# Mutating a nanobody against an ISAs1 family transposase

The target is an ISAs1 family transposase from *Allofrancisella inopinata*, possibly a single domain of it.

Target sequence: MSTKATASIFHHFEQVSDPRINRKKRHKLIDIFFMTITAVICGANNWVMIEEFCKSKEEWLNNILDLENGIPSHDTFGRVFAALNTQEFIECFNQWMKDI

Starting nanobody, numbered sequentially rather than by an antibody scheme: QVQLQESGGGLVQAGGSLKLSCTASGLDLDYHIVGWFRQIARKKREFVASIYWYNGSTNYLDSVKGRFIISRDDAKNTLYLQMNSLKPEDTAVYYCAAVRASYGSLSLENAKYWGQGTQVTVSS

Folding the sequences together gives this model.
């Protein structure tokens, strides 16, 4: 997948509502999306594998995202995605897939 | 080593045109928003224009909209600012700046990388 395709994630997913009510957010929602999407494309199929992928690619991710708080735990990924508006996310994902 | 290098500043008469360049090294620009700020004497830097590198989407300060055109050349890693219909009020040091695209916009508060600036002087 090309650099331009991965960069387009920031455009396509920026409108998804952040379900977290708490203002103590260690990771931006768009960063969580970028990490999850790239991990899944690279073969991760559960939250533990997503965390493992992200930790193995932390240098690359930091060059793109500026991760002040490192890589989220698999529990953080899971909680955020369990609370998302799934229709918003799915619509963004479908549009992104059409454009790449 | 990230570097942003501006060039193209100078003295121009009011109503004239000038084109600024900014060459970037050490960044993967497709993951950045890149743009221009200016500092009028004794004032804080103000946003002028920005571009999302990967798709070319632009944003402008209202007072320059229609007169200034931001663009980029991906092959040369070079950002441009074409400044037309220049006014004495446009006199400033112009700075190139960048932030990671994940921040959603380029602002004085979030800009991470800065050039050293190039002087533009518009005579009346």
């Amino acid at each position: 997948m090309s650099t331009k395709a991965t960069a387009s994630i920031f455009h396509h997913f920026e409108q998804v509502s952040d379900p977290r009510i708490n203002r103590k957010k260690r990771h931006k929602l768009i960063d969580i999306f970028f990490m999850t999407i790239t991990a899944v494309i690279c073969g991760a199929n559960n939250w533990v594998m997503i965390e493992e992928f992200c930790k193995s690619k932390e240098e690359w991710l930091n060059n793109i995202l500026d991760l002040e708080n490192g890589i989220p735990s698999h529990d953080t990924f899971g909680r955020v995605f369990a609370a998302l508006n799934t229709q918003e996310f799915i619509e963004c994902f479908n549009q992104w897939m059409k454009d790449i | 080593q990230v570097q942003l290098q501006e060039s193209g500043g100078g003295l121009v008469q009011a109503g004239g045109s000038l084109k600024l360049s900014c060459t970037a090294s050490g960044l993967d620009l497709d993951y950045h928003i890149v743009g221009w700020f200016r500092q009028i004497a004794r004032k804080k830097r103000e946003f002028v224009a920005s571009i999302y590198w990967y798709n070319g989407s632009t944003n402008y300060l209202d007072s320059v909209k229609g007169r200034f055109i931001i663009s980029r050349d991906d092959a040369k890693n070079t950002l441009y600012l074409q400044m037309n219909s220049l006014k004495p009020e446009d006199t400033a040091v112009y700075y190139c700046a960048a932030v990671r695209a994940s921040y959603g916009s380029l602002s004085l508060e979030n800009a991470k990388y800065w050039g050293q600036g190039t002087q533009v002087t518009v005579s009346s």

All structures and binding outcomes here are computed predictions, not laboratory measurements.

## Y31D/Y54F

The binder's Tyr31, in CDR1, lies against target Thr3, Thr6, Ala7, Phe10, Phe34 and Ile64, and hydrogen-bonds to Thr6. Its Tyr54, in CDR2, rests on target Ala7, Ser8 and His11. Relative to the starting design, our first incumbent, Y31D/Y54F probably binds far worse.

No reliable binding pose emerges. Placing a charged carboxylate in a largely nonpolar site is the likelier problem, although Y54F may contribute.

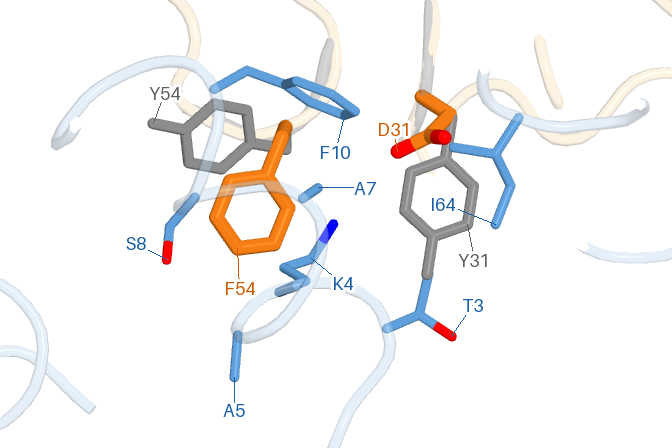
Y31D/Y54F laid onto the earlier pose near target Thr3, Ala7, Ser8, Phe10 and Ile64, with old side chains gray, new ones orange and target residues blue. In every panel, a dashed line is a polar contact in that particular model; a bond that most other predictions lack is treated as absent in the text.

## Y31F/E109D

This design removes the hydroxyl from binder Tyr31, its link to target Thr6, and shortens Glu109, a CDR3 residue with no stable target contact. Against the incumbent, the variant wins on predicted affinity, and both mutations are carried forward.

Phe31 touches target Thr3, Thr6, Ala7 and Ile64, though no longer Phe10 or Phe34, while Asp109 makes no lasting contact. The hydrogen bond appears dispensable, but the contacts do not explain the gain or assign it to either mutation.

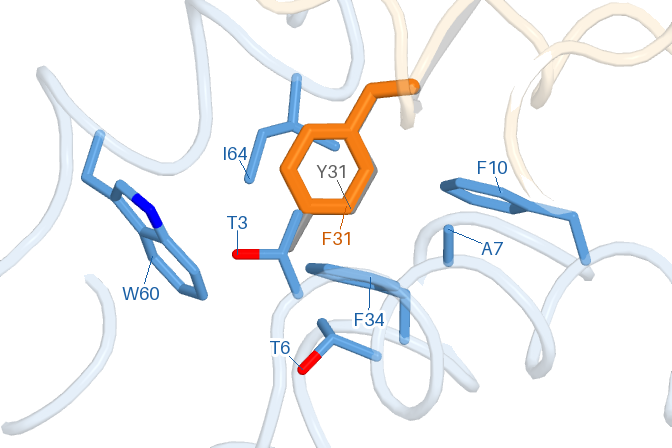
Y31F beside target Thr3, Thr6, Ala7, Phe10, Phe34 and Ile64.

## F31L/S102E

Binder Phe31 covers target Thr3, Thr6, Ala7 and Ile64, and Ser102 in CDR3 touches Phe10. With F31L/S102E, what follows for modelled binding is severe impairment.

The binder cannot be placed with confidence. Leucine may fill the site less well than a flat ring, and glutamate may be unwelcome near target Phe10 and Asp31.

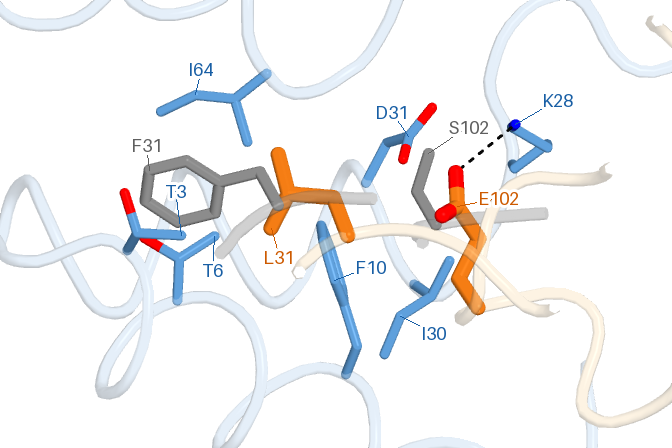
F31L/S102E with target Thr3, Thr6, Phe10, Lys28, Asp31 and Ile64.

## D30H

The binder's Asp30, in CDR1, sits against target Thr3 and Lys4 and forms a salt bridge with the lysine. With D30H, the predicted interface is likely worse than the incumbent's.

The pose becomes uncertain. Histidine gives up the negative charge and adds a ring that may fit poorly here.

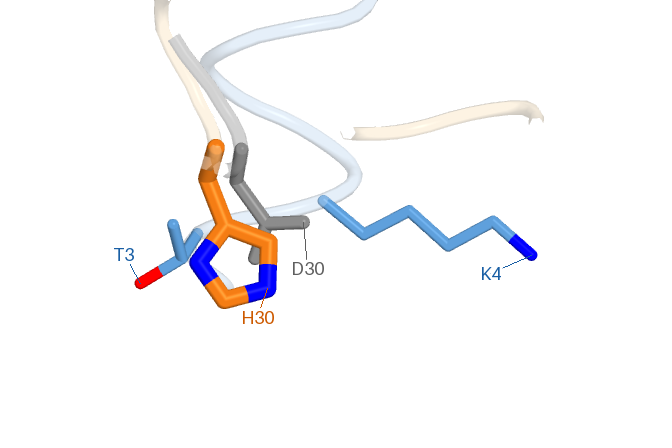
D30H next to target Thr3 and Lys4.

## D30V

Valine now replaces the same binder aspartate, the partner of target Thr3 and Lys4. Expected binding after D30V is worse than that of the incumbent.

Val30 touches only Thr3. Binder Tyr54 gains contact with Lys4, but the framework's Asp74 loses its own salt bridge to that lysine. Binder Arg100 and Ala101 also part from target Ile64 and Phe10, respectively. The cost may reflect this wider loosening as well as the missing charge.

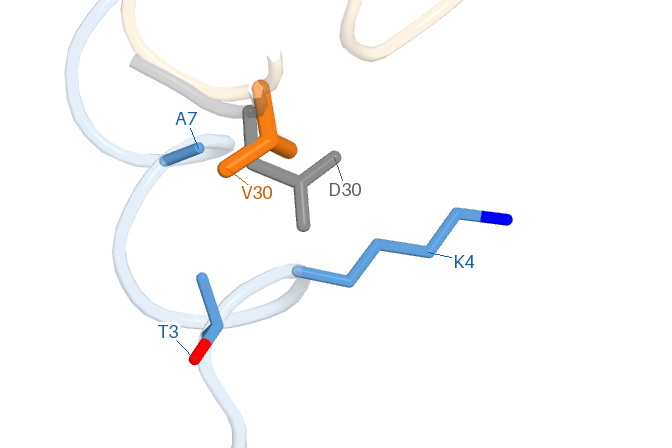
D30V with target Thr3, Lys4 and Ala7.

## D30Y/F31M

Two CDR1 neighbors change together: Asp30, paired with target Lys4, and Phe31, seated on target Thr3, Thr6, Ala7 and Ile64. Relative to the incumbent, D30Y/F31M probably binds much worse.

No dependable pose is found. Tyrosine may be too bulky at position 30, or methionine too flexible to replace the ring at 31.

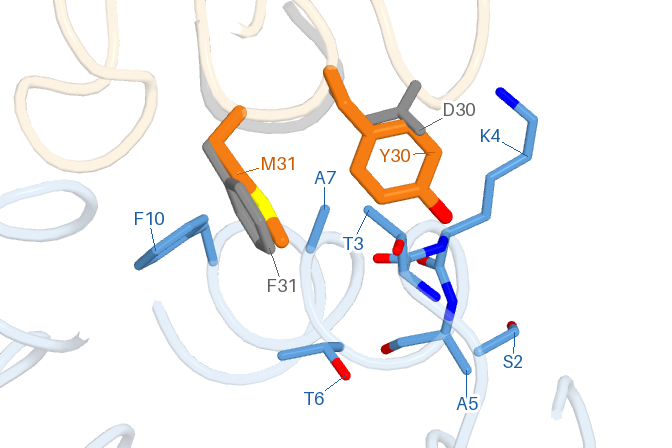
D30Y/F31M laid onto the earlier pose near target Thr3, Lys4, Thr6, Ala7 and Phe10.

## Y54G/Y103E

Binder Tyr54 leans on target Ala7, Ser8 and His11, while Tyr103 in CDR3 hydrogen-bonds to target Asp66. Against the incumbent, the Y54G/Y103E variant loses heavily on predicted affinity.

The model settles on no clear arrangement. Glycine removes a whole packing surface, and glutamate could repel Asp66, so either might be responsible.

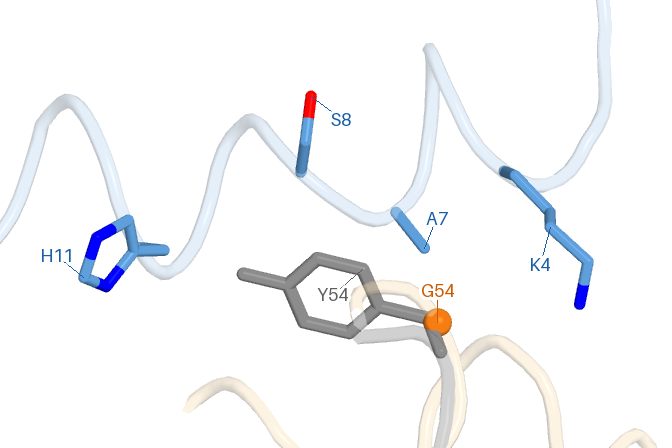
Y54G with target Lys4, Ala7, Ser8 and His11.

## A101L

The binder's Ala101, in CDR3, meets target Phe10 with just a methyl group. The predicted consequence of A101L is a large enhancement of binding, and this design becomes the incumbent.

Leu101 reaches target Ala7 as well as Phe10, although binder Arg100 loses contact with Ile64. The longer side chain plausibly buries nonpolar helix surface that alanine leaves uncovered. As the only mutation, it can take the credit.

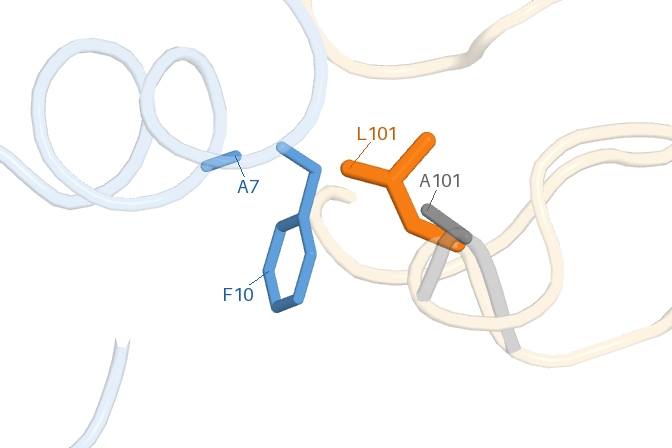
A101L beside target Ala7 and Phe10.

## L101D/Y103F

Binder Leu101 covers target Ala7 and Phe10, and the hydroxyl of Tyr103 bonds to target Asp66. With L101D/Y103F, the modelled interface is likely far worse than the incumbent's.

There is no trustworthy pose. Aspartate would be costly to strip of water against a nonpolar patch, and phenylalanine cannot supply the hydrogen bond. Their effects cannot be separated here.

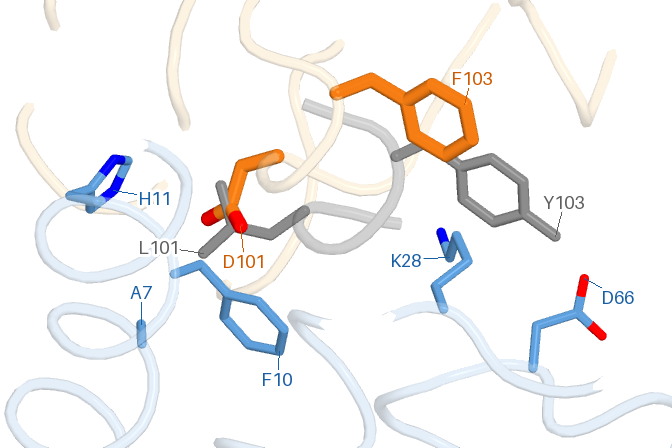
L101D/Y103F with target Ala7, Phe10, His11, Lys28 and Asp66.

## D30I/S102G

Binder Asp30 touches target Thr3 and pairs with Lys4, while Ser102 touches Phe10. Predicted binding after D30I/S102G is on par with that of the incumbent, which is retained.

Ile30 lies against Thr3 and Lys4, and Gly102 only grazes Phe10, Glu14, Lys28 and Ile30 of the target. Both salt bridges to Lys4 vanish, but so does the lysine's unfavorable closeness to binder Arg72. Binder Arg100 gains a salt bridge to target Asp31 and moves its backbone-directed hydrogen bond from Asn63 to Leu65, while Tyr103 meets Lys28. These gains and losses may cancel.

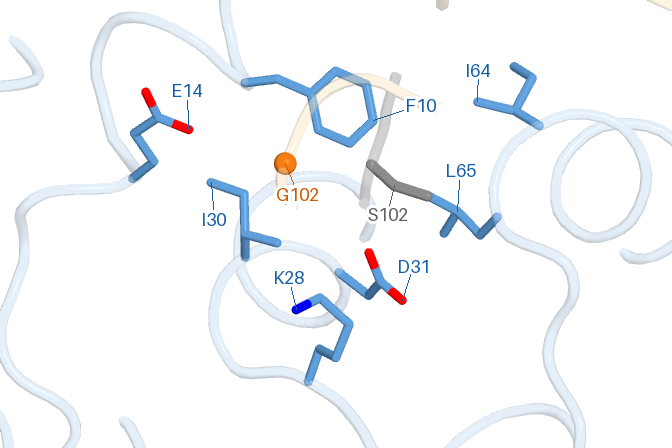
S102G among target Phe10, Glu14, Lys28, Ile30 and Asp31.

## F31Y/S102R

In the incumbent, binder Phe31 contacts target Thr3, Thr6, Ala7, Phe10, Phe34 and Ile64, and Ser102 contacts Phe10. F31Y/S102R probably binds about the same, and is not adopted.

Tyr31 regains the hydrogen bond to Thr6 but leaves Thr3. Arg102 stretches along target Phe10, Lys28 and Leu65, forming a salt bridge with Asp31 and a hydrogen bond to the Leu65 backbone. Repulsion from Lys28, and binder Arg100's lost contact with Leu65, may offset these additions.

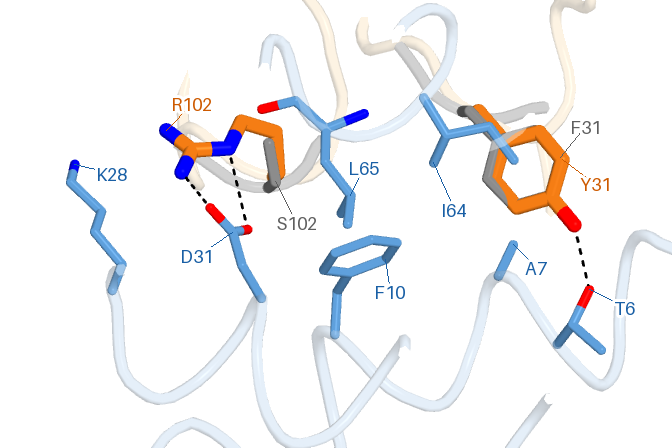
F31Y/S102R with target Thr6, Phe10, Lys28, Asp31, Ile64 and Leu65.

## L101I

Binder Leu101, which spans target Ala7 and Phe10, is exchanged for its isomer. Against the incumbent, the L101I variant loses on computed affinity.

Ile101 keeps Phe10 but misses Ala7, just as alanine does. Isoleucine branches closer to the backbone than leucine, so shape appears to matter along with hydrophobicity.

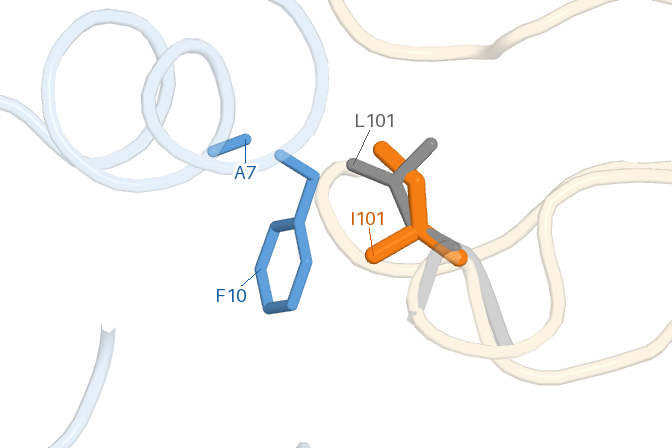
L101I beside target Ala7 and Phe10.

## D28Q/D30Q

In the binder's CDR1, Asp28 brushes target Thr3, while Asp30 touches Thr3 and pairs with Lys4. D28Q/D30Q has no net effect on predicted binding, so the incumbent stands.

Gln28 lightly touches target Asn63 and Ile64, and Gln30 keeps Thr3. Binder Phe31 loses target Phe34. Again both salt bridges to Lys4 disappear along with the repulsion from binder Arg72, which suggests that this charged cluster is not essential.

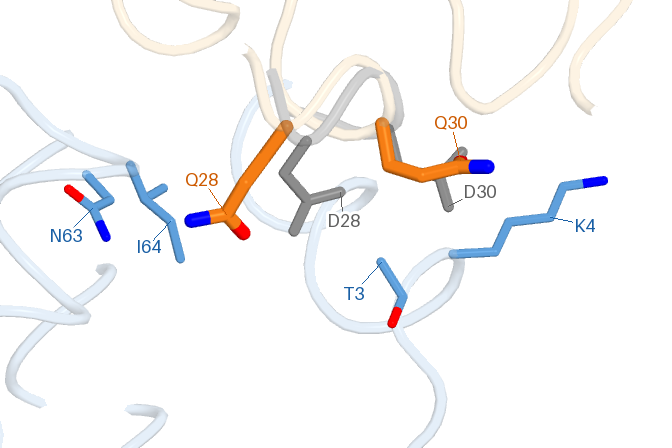
D28Q/D30Q with target Thr3, Lys4, Asn63 and Ile64.

## Y54V/R100K

Binder Tyr54 now rests on target Lys4, Ala7 and Ser8. Arg100, in CDR3, hydrogen-bonds to the target's Asn63 backbone, lies along Leu65 and Asp66, and forms a salt bridge with the latter. With Y54V/R100K, the predicted interface is likely worse than the incumbent's.

Val54 loses Ser8. Lys100 preserves the Leu65 and Asp66 interactions, adds Ile64 and bonds to the Asn62 backbone instead, while binder Arg72 no longer crowds Lys4. Reduced packing at position 54 is a plausible but unisolated cause.

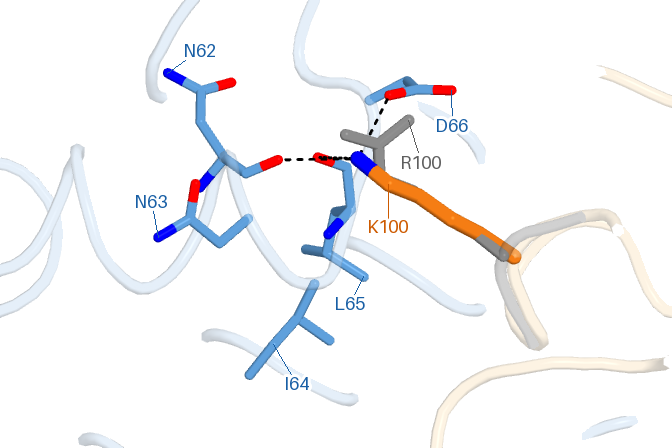
R100K along target Asn62, Asn63, Ile64, Leu65 and Asp66.

## F31L/Y103M

Binder Phe31 occupies the patch running from target Thr3 to Phe34 and Ile64, and Tyr103 hydrogen-bonds to Asp66. Modelled binding after F31L/Y103M is far worse than that of the incumbent.

The complex has no convincing pose. Both designs containing Leu31 fare this way, which points to a need for the ring, but methionine also forfeits the bond to Asp66.

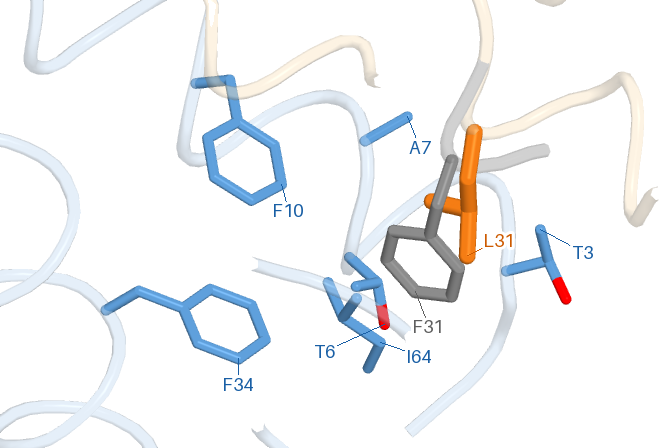
F31L with target Thr3, Thr6, Ala7, Phe10, Phe34 and Ile64.

## F31R

Here binder Phe31 alone is replaced, amid target Thr3, Thr6, Ala7, Phe10, Phe34 and Ile64. Relative to the incumbent, F31R probably binds far worse.

No pose is predicted with confidence. This position alone can therefore upset the modelled complex, presumably because its surroundings offer no acidic partner for a buried positive charge.

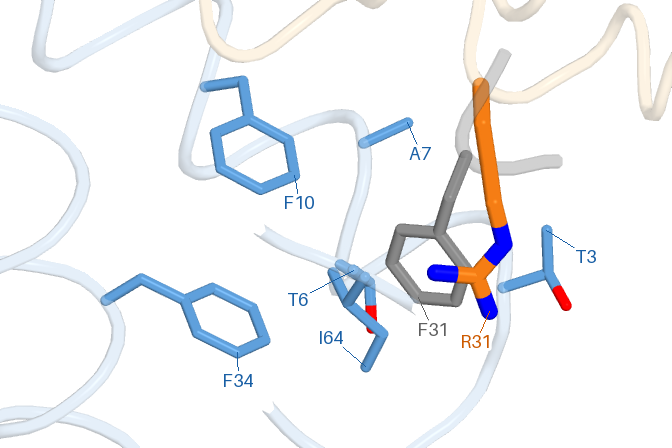
F31R with target Thr3, Thr6, Ala7, Phe10, Phe34 and Ile64.

## H32F/R100T

The binder's His32, in CDR1, has no persistent target contact. Arg100 engages the target's Asn63 backbone, Leu65 and Asp66. Against the incumbent, the H32F/R100T variant wins on predicted affinity, and both mutations are kept.

Phe32 just grazes target Asn63. Thr100 gives up the Asp66 salt bridge, but nestles against Ile64 and hydrogen-bonds to its backbone. Binder Ser102 gains a hydrogen bond to target Lys28 and Lys112 packs against Asp66, while Phe31 loses Phe10. A shorter residue at position 100 may let CDR3 settle more snugly, though H32F could also contribute.

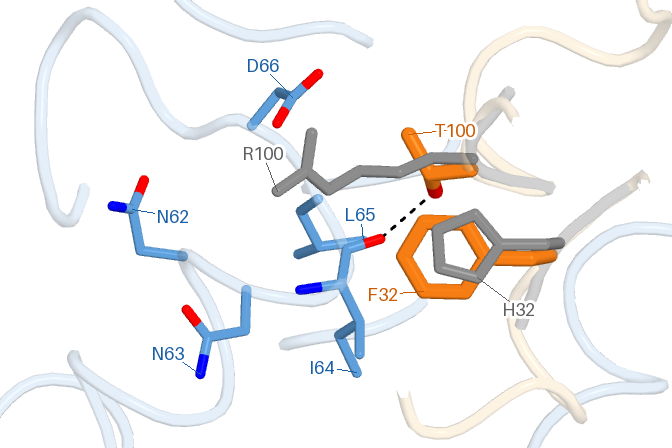
H32F/R100T near target Asn62, Asn63, Ile64, Leu65 and Asp66.

## The resulting nanobody

The best design overall carries Y31F/H32F/R100T/A101L/E109D. It has a confidently modelled interface and is predicted to bind far better than the starting nanobody.

Final sequence: QVQLQESGGGLVQAGGSLKLSCTASGLDLDFFIVGWFRQIARKKREFVASIYWYNGSTNYLDSVKGRFIISRDDAKNTLYLQMNSLKPEDTAVYYCAAVTLSYGSLSLDNAKYWGQGTQVTVSS

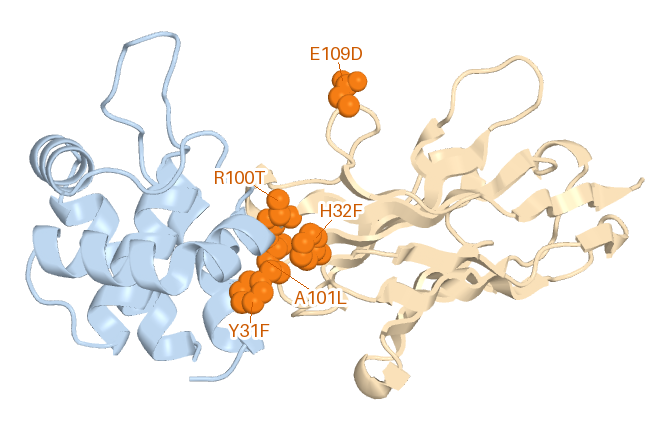
The whole final complex, with the target pale blue, the binder pale orange and the side chains that differ from the start as orange spheres.

## What this target wants from a binder

The predictions chiefly favor well-shaped nonpolar packing on the target helices. Binder position 31 calls for an aromatic ring, phenylalanine or tyrosine, against target Thr6, Ala7, Phe34 and Ile64. Position 101 does best with leucine, which covers both Ala7 and Phe10. The models also favor keeping tyrosine at 54, over Ala7 and Ser8, and at 103, beside Asp66, although neither is mutated alone.

The polar margins allow more choice. Binder Asp30 and Asp74 pair with target Lys4, yet isoleucine or glutamine at 30 is tolerated alongside a second mutation. Threonine at 100, accompanied by Phe32, suits the Ile64 backbone, while binder Lys112 supplies a salt bridge to Asp66. Serine at 102 hydrogen-bonds to target Lys28 and Asp31, though designs with glycine or arginine there hold level.

The predictions argue against charge at 31, isoleucine at 101, and histidine or valine at 30. On evidence from paired mutations only, they also discourage leucine or methionine at 31, small residues at 54, and acidic side chains at 101 to 103.